A tryptophan sits on a helix of bacterial holo-[acyl-carrier-protein] synthase, in a site it shares with methionines, other aromatic rings and several charged side chains. This enzyme is the target, and the binder is a nanobody.

Target sequence: MIIGIGVDVCDISRWEAAVQRHPGMVRKMLTHTEAVMPARSQAARFAAKEALYKALGGGEGLSWQDCEVVTDGEAVRFELRGSLARRAEELGVRRVHLSLTHDAGVAVAMVVCEG

Starting nanobody: QVQLQESGGGLVQAGGSLRLSCAASGRTFSIDVMGWFRQAPGKEREFVAAISWRGGMTNYADSVKGRFTISRDNAKNTVYLQMNSLKPEDTAVYYCAAESILSDDDSDFYWGQGTQVTVSS

Folding the sequences together gives this model.
């Protein structure tokens, strides 16, 4: 059963500019591992986290640091912990599907939460 | 354009609490992230806390984790900073900030005018 779907897009150049304007704010929306990646990969991961929030139906007290997009071969997936793992469990989410792409200067992320 | 207006600053004794508010007006639909920064005399402006505009996702500077809580009231287009267990080193002008990251073709970043917080020992 699909519990929620989220999609988001992030302009790669806008992501880069935001990091330069507010590095303490913007870079901390990613985990340590994500923040050292190339800009297009960072933009994709931010879009992925915002898409995840939408797929979980929103909520309060959720931390960007409680999810990480990890690579597994050519695929990507979320690792959830803390606040986001608890939110997913509360909703009965058993699988989180993630797909990322980037083209034409934008990164796009789609998330499906399945119960 | 987005306008940000801070309020709630003042003088408080160490160990006390304050709640700051930042009301956003104008083209607020374009904002993706809001946050708080602070600047003590003679120091650079530093990050305090951020929250996604659509609510929920947060992050904090290490120096305020466990003491400060950022929150949002979607109905009022307002972001709050609840500051507990205040210390003299928290004394600063606190600024609200807004950033459009995900989708905006004419956005800049925005700052409020600042509100003074003074923590006496």
């Amino acid at each position: 059963m699909i519990i929620g779907i989220g999609v988001d897009v992030c302009d790669i150049s806008r992501w880069e500019a935001a990091v330069q304007r507010h590095p303490g704010m913007v870079r901390k929306m990613l985990t340590h591992t994500e923040a050292v990646m190339p800009a297009r990969s960072q933009a994709a991961r931010f879009a992925a986290k915002e898409a995840l929030y939408k797929a979980l139906g929103g909520g309060e007290g959720l931390s960007w640091q409680d999810c990480e997009v990890v690579t597994d071969g050519e695929a990507v997936r979320f690792e959830l912990r803390g606040s986001l793992a608890r939110r997913a469990e509360e909703l009965g989410v058993r699988r989180v599907h993630l797909s990322l792409t980037h083209d034409a200067g934008v990164a796009v992320a789609m998330v499906v939460c399945e119960g | 354009q987005v306008q940000l207006q801070e309020s709630g600053g003042g003088l408080v004794q160490a160990g006390g609490s304050l709640r700051l508010s930042c009301a956003a007006s104008g083209r607020t639909f374009s904002i993706d992230v809001m946050g708080w920064f602070r600047q003590a005399p003679g120091k650079e402006r530093e990050f305090v806390a951020a929250i996604s505009w659509r609510g929920g996702m947060t992050n904090y500077a290490d120096s305020v984790k466990g003491r400060f809580t950022i929150s949002r009231d979607n109905a009022k287009n307002t972001v709050y900073l609840q500051m507990n267990s205040l210390k003299p080193e928290d004394t600063a002008v606190y600024y609200c900030a807004a950033e459009s990251i995900l989708s905006d073709d004419d956005s800049d970043f925005y700052w409020g005018q600042g509100t003074q917080v003074t923590v006496s020992s």

All structures and outcomes here are computed rather than measured, with each edit's effect inferred from a predicted complex. Numbering runs sequentially along each chain, without an antibody scheme.

At the start, the binder's CDR2 loop lies against target Tyr53, Leu62 and Trp64, its framework covers target Met25, and CDR3 reaches target Trp15, Arg21, His22 and Phe46. Each design is made from the best design so far and compared with it. Edits are always to the binder, and carry forward only when predicted binding improves.

The first design combines M57F, S100Y and I101L. Binder Met57 rests among target Lys49, Tyr53, Leu62, Trp64 and Leu84, Ser100 grazes target Arg21, and Ile101 meets target Trp15, Ala18 and Phe46. Predicted binding is stronger, and all three edits are kept. Phe57 occupies the same pocket and also reaches target Glu50 and Ser63, Leu101 gains a backbone hydrogen bond with target Asp11, and Tyr100 only brushes target Arg14. No one edit can be given the credit.

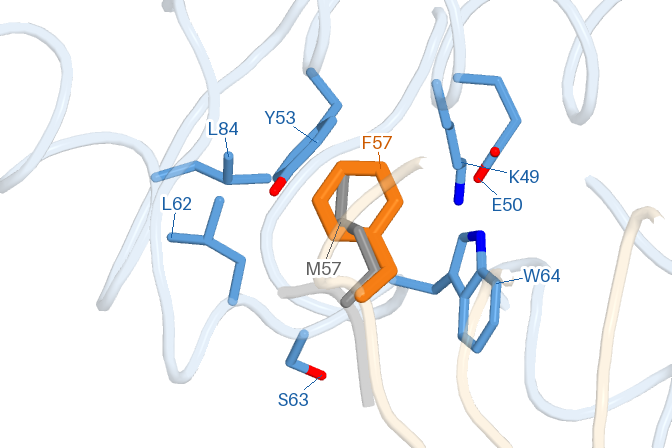
M57F beside target Tyr53, Leu62 and Trp64, with the old side chain gray, the new one orange and target residues blue. Only one of the repeated predictions is pictured each time, with dashes for its possible hydrogen bonds; only those that persist from model to model count as bonds in the text.

Next come R54P, L101K and S107G. Binder Arg54 and Ser107 lightly touch target Tyr53 and Arg14, respectively, while Leu101 lies against target Trp15 and Phe46. This design is predicted to bind far worse and yields no reliable complex. Placing a charge among aromatic rings is a plausible cause, though proline and glycine could also disturb their loops.

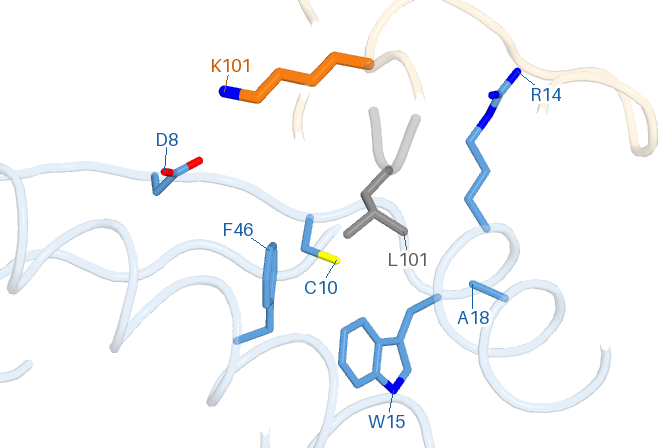
L101K laid onto the earlier pose, near target Trp15 and Phe46.

L101I and S103L alter two binder residues that make backbone hydrogen bonds, Leu101 with target Asp11 and Ser103 with target Arg14. Predicted binding is essentially unchanged, so neither is kept. Both bonds go, but Ile101 still meets the target's aromatic rings, and Leu103 bonds to the backbone of target Val9 and touches Val106. Gains and losses may cancel.

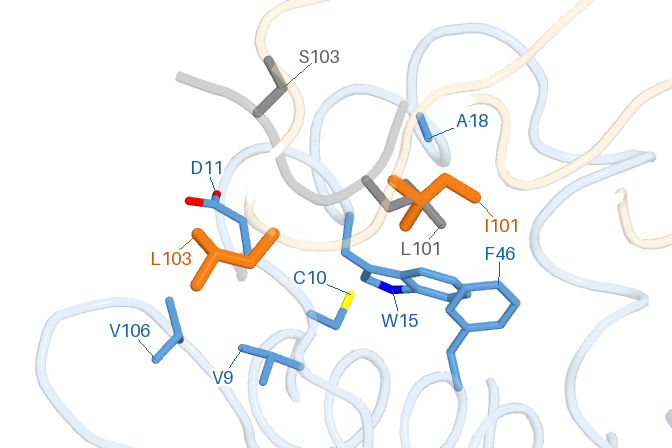
L101I and S103L with target Val9, Trp15, Phe46 and Val106.

G55I, G56V and L101Y replace two binder glycines beside target Tyr53 and the leucine against target Trp15 and Phe46. The combination is computed to be highly unfavorable, and the binder cannot be placed with confidence. Branched side chains may strain the glycine turn, or tyrosine may be too large for the leucine's place.

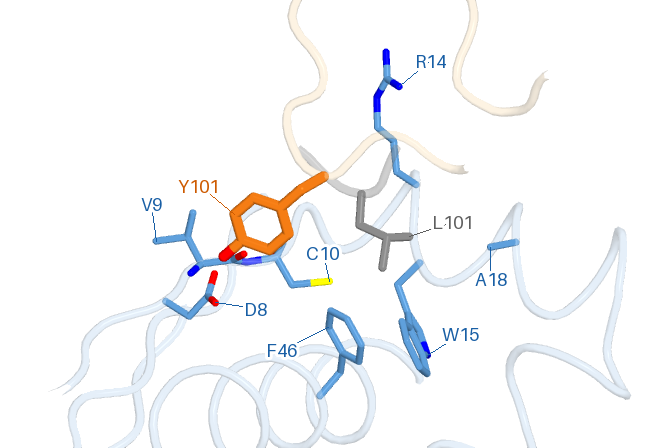
L101Y superimposed on the earlier pose, near target Trp15, Ala18 and Phe46.

F109W enlarges a binder ring that leans on target Arg21 and His22. Predicted binding is much weaker. There is no trustworthy structure to inspect, but since the edit stands alone, a reasonable inference is that the bulkier indole does not fit here.

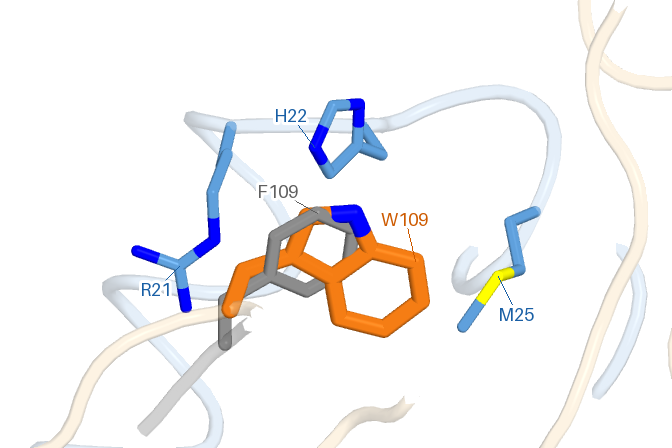
F109W laid onto the earlier pose, beside target Arg21, His22 and Met25.

L102S puts a small polar residue in place of a binder leucine that contacts target Val9. The edit is predicted to boost binding and carries forward. Ser102 only skims target Val9 and Asp11, while in CDR2, binder Gly56 recovers a backbone hydrogen bond with target Leu62. The local contacts do not explain the gain, though they suggest that the leucine's packing is dispensable.

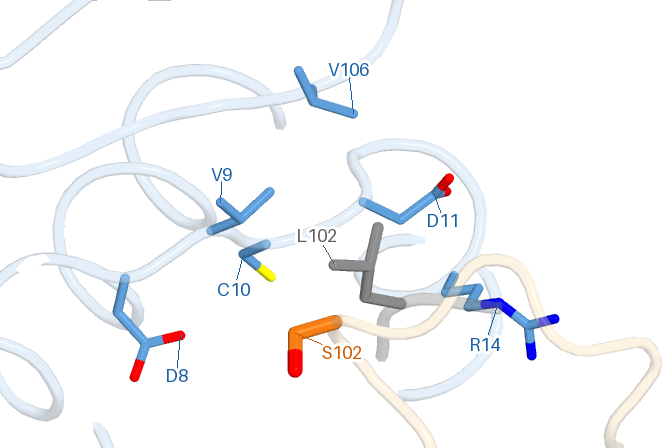
L102S near target Val9 and Asp11.

G56P changes the binder glycine that now pairs with the backbone of target Leu62. Predicted binding is reduced. Pro56 keeps that bond and adds contacts with target Tyr53, Gly59 and Glu60, so more contact is not always a benefit. The turn may need backbone angles that glycine adopts more easily.

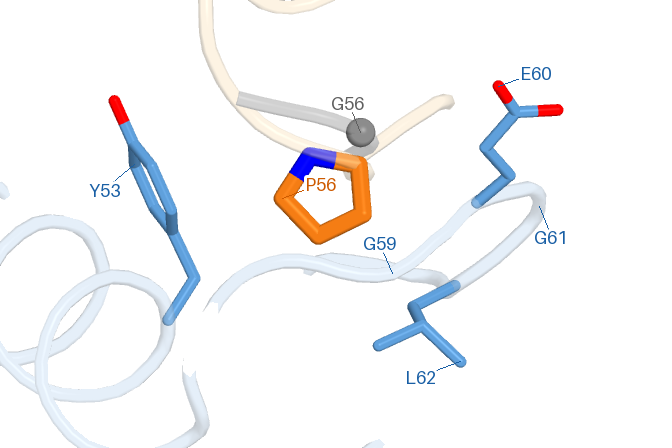
G56P with target Tyr53, Gly59, Glu60 and Leu62.

Another design joins G56F, Y100W, L101N and S102L. Binder Gly56 bonds to target Leu62, Leu101 sits against target Trp15 and Phe46, and Tyr100 and Ser102 make only glancing contacts. It is predicted to bind much worse, with no dependable placement on the target. Removing the glycine, making position 101 polar and undoing L102S could each contribute.

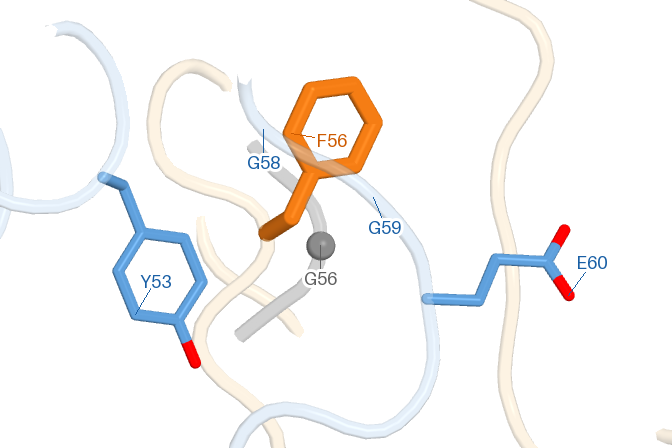
G56F near target Tyr53, Gly59 and Glu60.

E99L removes a binder glutamate that touches target Ala18, forms a salt bridge with Arg21 and hydrogen bonds to His22. Predicted binding is improved, making this the best design so far. Leu99 settles against target Met25, and binder Asp108 takes over the pairing with target Arg21. Leucine probably suits the nonpolar methionine, and a salt bridge may be cheap to lose when another acid can supply it.

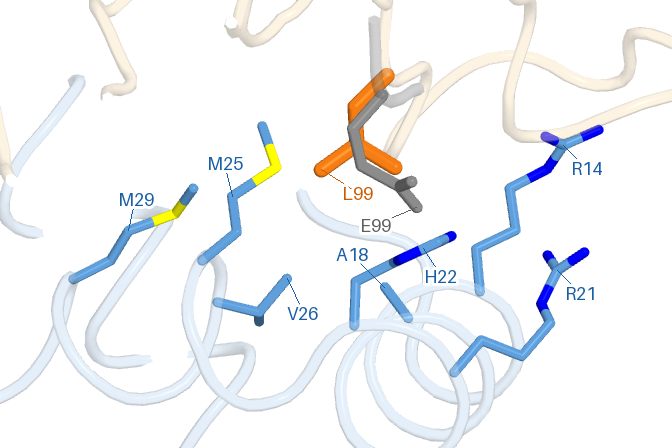
E99L among target Arg21, His22 and Met25.

G56R gives a long, charged side chain to binder Gly56, whose backbone now bonds to target Tyr53. It is predicted to diminish binding sharply, even though Arg56 lies along target Tyr53 and Gly59 and forms a salt bridge with Glu60. As with proline, the likely cost is the loss of glycine's backbone freedom.

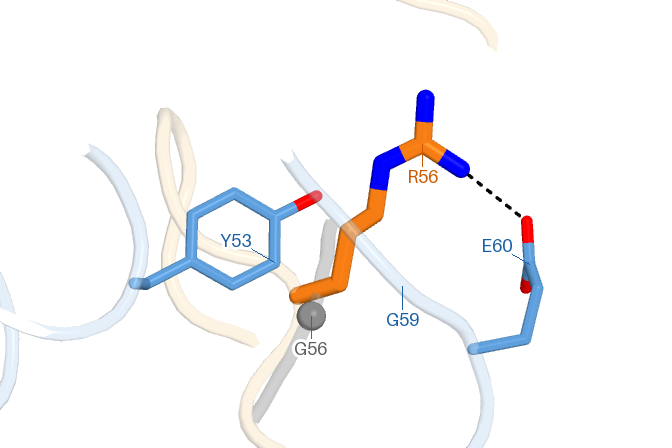
G56R beside target Tyr53, Gly59 and Glu60.

D104S and F109E come together. Binder Asp104 grazes target Arg14, and Phe109 now rests on target His22 and Met25. The pair is computed to be favorable and is retained. Ser104 remains peripheral, whereas Glu109 forms a salt bridge with target Arg21 and a hydrogen bond to His22, as binder Glu99 once did. An acid seems well matched to this polar patch, although its effect is not isolated.

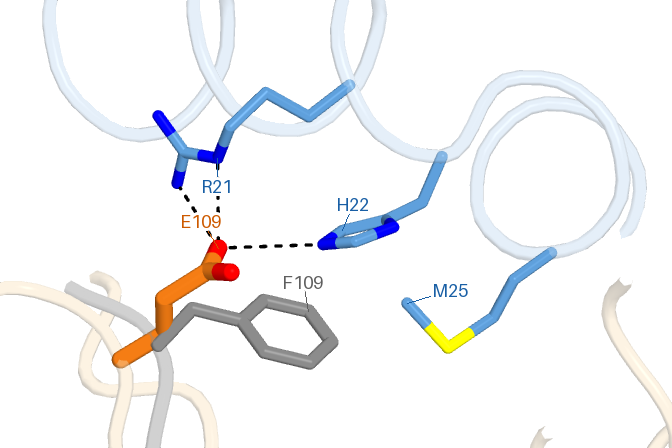
F109E with target Arg21, His22 and Met25.

G55F adds a ring to binder Gly55, which scarcely reaches target Tyr53. The design is predicted to bind worse. Phe55 contacts target Glu50, Tyr53 and Lys54, but neighboring binder Gly56 loses its backbone hydrogen bonds to target Tyr53 and Leu62. Making room for the ring probably shifts the turn.

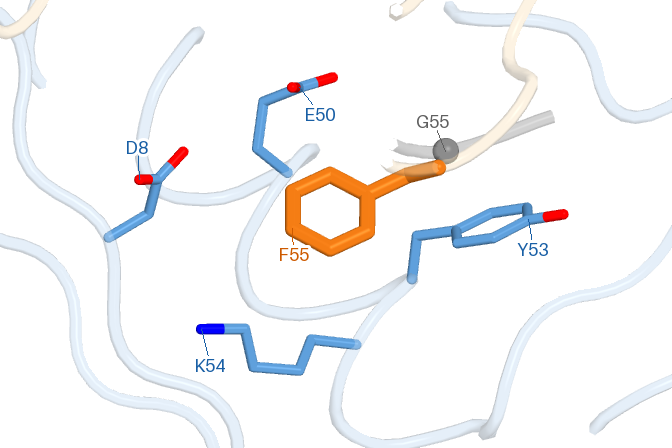
G55F near target Glu50, Tyr53 and Lys54.

S52F, F57L, S103D and S104D span two binder loops. Ser52 touches target Trp64, Phe57 fills the pocket beside it, and Ser103 and Ser104 lie by target Arg14. Predicted binding is greatly reduced. Phe52 presses into target Met25, Met29 and Phe46, while Leu57 leaves target Tyr53 and Leu62 for Lys28 and Met29. This suggests that CDR2 is displaced, perhaps by the bulk at position 52.

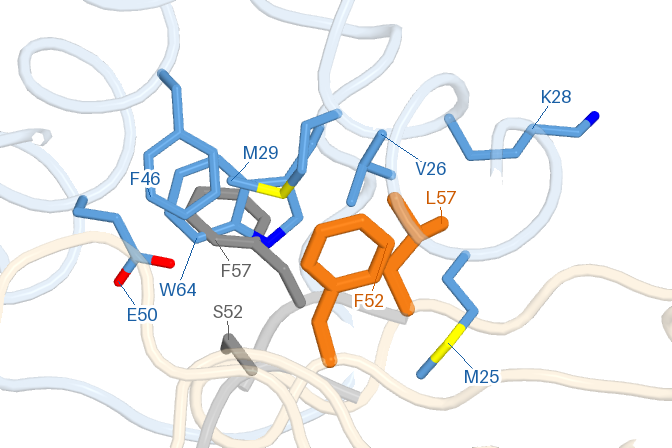
F57L and S52F with target Met25, Met29, Phe46 and Trp64.

S103V alone replaces the binder serine whose backbone bonds to target Arg14. Predicted binding stays about the same, and serine remains. Val103 loses the bond and only brushes target Asp11 and Val106, suggesting that little depends on this position.

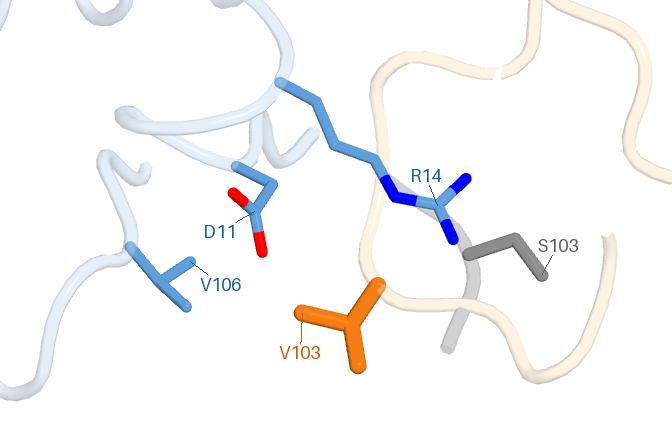
S103V near target Asp11, Arg14 and Val106.

S52R, G55I and N59L all fall in CDR2. Binder Ser52 touches target Trp64, Gly55 skims target Tyr53, and Asn59 contacts target Lys28 and Trp64 while bonding to the backbone of Met25. The set is computed to be strongly unfavorable. Arg52 gains a salt bridge with target Glu50, but Leu59 cannot make asparagine's hydrogen bond, and binder Val33 and Phe37 lose their packing on target Phe46 and Met25. Crowding at position 52 or strain from Ile55 may add to the cost.

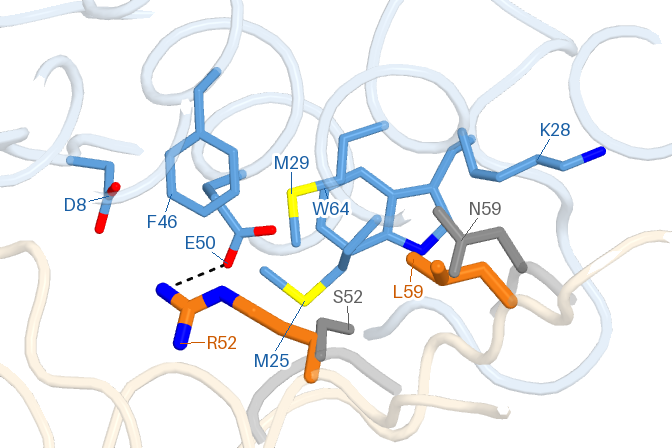
N59L and S52R among target Lys28, Phe46, Glu50 and Trp64.

A50R, L99F and S102N enlarge binder Ala50 and Leu99, both against target Met25, and Ser102, now against target Val9. Predicted binding is far weaker. Arg50 bonds to the target backbone at Met25 and Lys28, Phe99 meets target His22 and Met25, and Asn102 bonds to target Val9. These contacts do not account for the loss, but burying arginine's charge among methionines might.

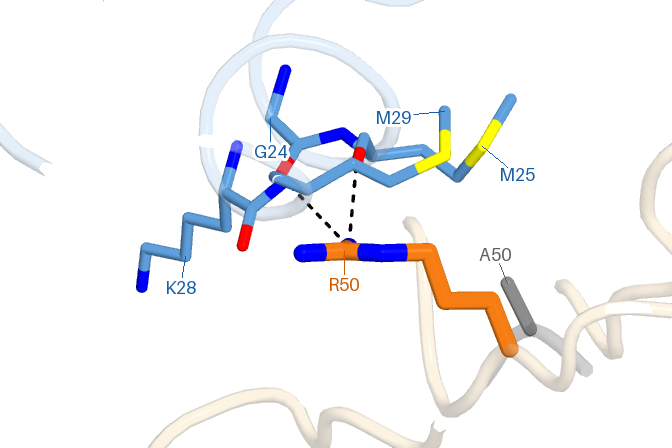
A50R beside target Met25, Lys28 and Met29.

F57M, D105P and S107P change the binder ring in the pocket by target Tyr53 and Trp64, plus two residues near target Arg14. Binding is predicted to be largely unaffected, and the edits are set aside. Met57 touches the same residues as phenylalanine, Pro107 preserves a backbone bond to target Arg14, and Pro105 makes no lasting contact. The pocket appears to accept either large hydrophobic side chain.

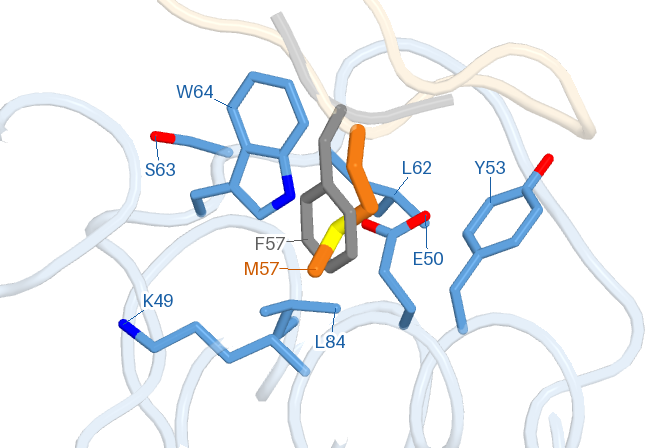
F57M with target Tyr53, Leu62, Trp64 and Leu84.

N59D, Y100I, S103V and S107K alter the binder asparagine beside target Lys28 and Trp64, and three residues whose backbones bond to target Arg14. This design is predicted to bind better, and its edits are kept. Asp59 loses the bond to target Met25 but stays against Lys28, where its negative charge may help. Ile100 and Lys107 keep their backbone bonds, Val103 meets target Val106, and binder Tyr60 and Ser102 gain backbone bonds to target Lys28 and Arg14, respectively. The individual contributions cannot be separated.

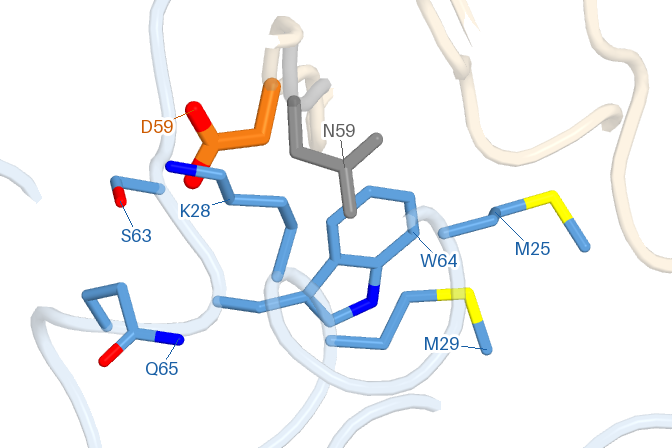
N59D near target Met25, Lys28 and Trp64.

That design is the best overall, with predicted binding far stronger than at the start and a confidently modelled interface. It carries M57F, N59D, E99L, S100I, I101L, L102S, S103V, D104S, S107K and F109E.

Final nanobody: QVQLQESGGGLVQAGGSLRLSCAASGRTFSIDVMGWFRQAPGKEREFVAAISWRGGFTDYADSVKGRFTISRDNAKNTVYLQMNSLKPEDTAVYYCAALILSVSDDKDEYWGQGTQVTVSS

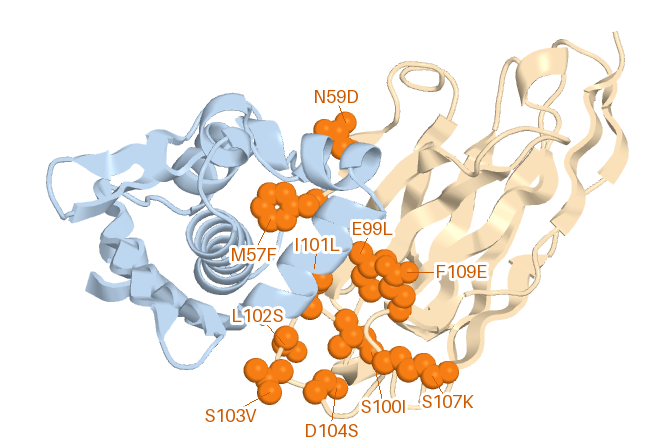
The final complex, with the target pale blue, the binder pale orange and side chains that differ from the start as orange spheres.

Against this target, the predictions favor a hydrophobic center with closely fitting side chains. Binder position 57 takes phenylalanine or methionine in the pocket formed by target Tyr53, Leu62 and Trp64. Position 101 takes leucine or isoleucine against target Trp15 and Phe46, and leucine at 99 joins binder Phe37, Phe47 and Ala50 around target Met25.

Around that center, the favored designs set acids against the target's basic residues: binder Glu109 by target Arg21 and His22, Asp108 by target Arg14 and Arg21, and Asp59 and Asp62 by target Lys28. CDR3 also holds target Arg14 through its backbone, which may explain why positions 100, 103 and 107 tolerate varied side chains. At 102, serine is preferred to leucine.

The predictions argue for keeping binder Gly55 and Gly56 and avoiding tryptophan at 109. Less certainly, because the edits come in groups, they disfavor bulky residues at 50 and 52 and charged, polar or oversized ones at 101. On this surface, an extra contact or salt bridge is not expected to repay disturbing the CDR2 turn or the hydrophobic packing.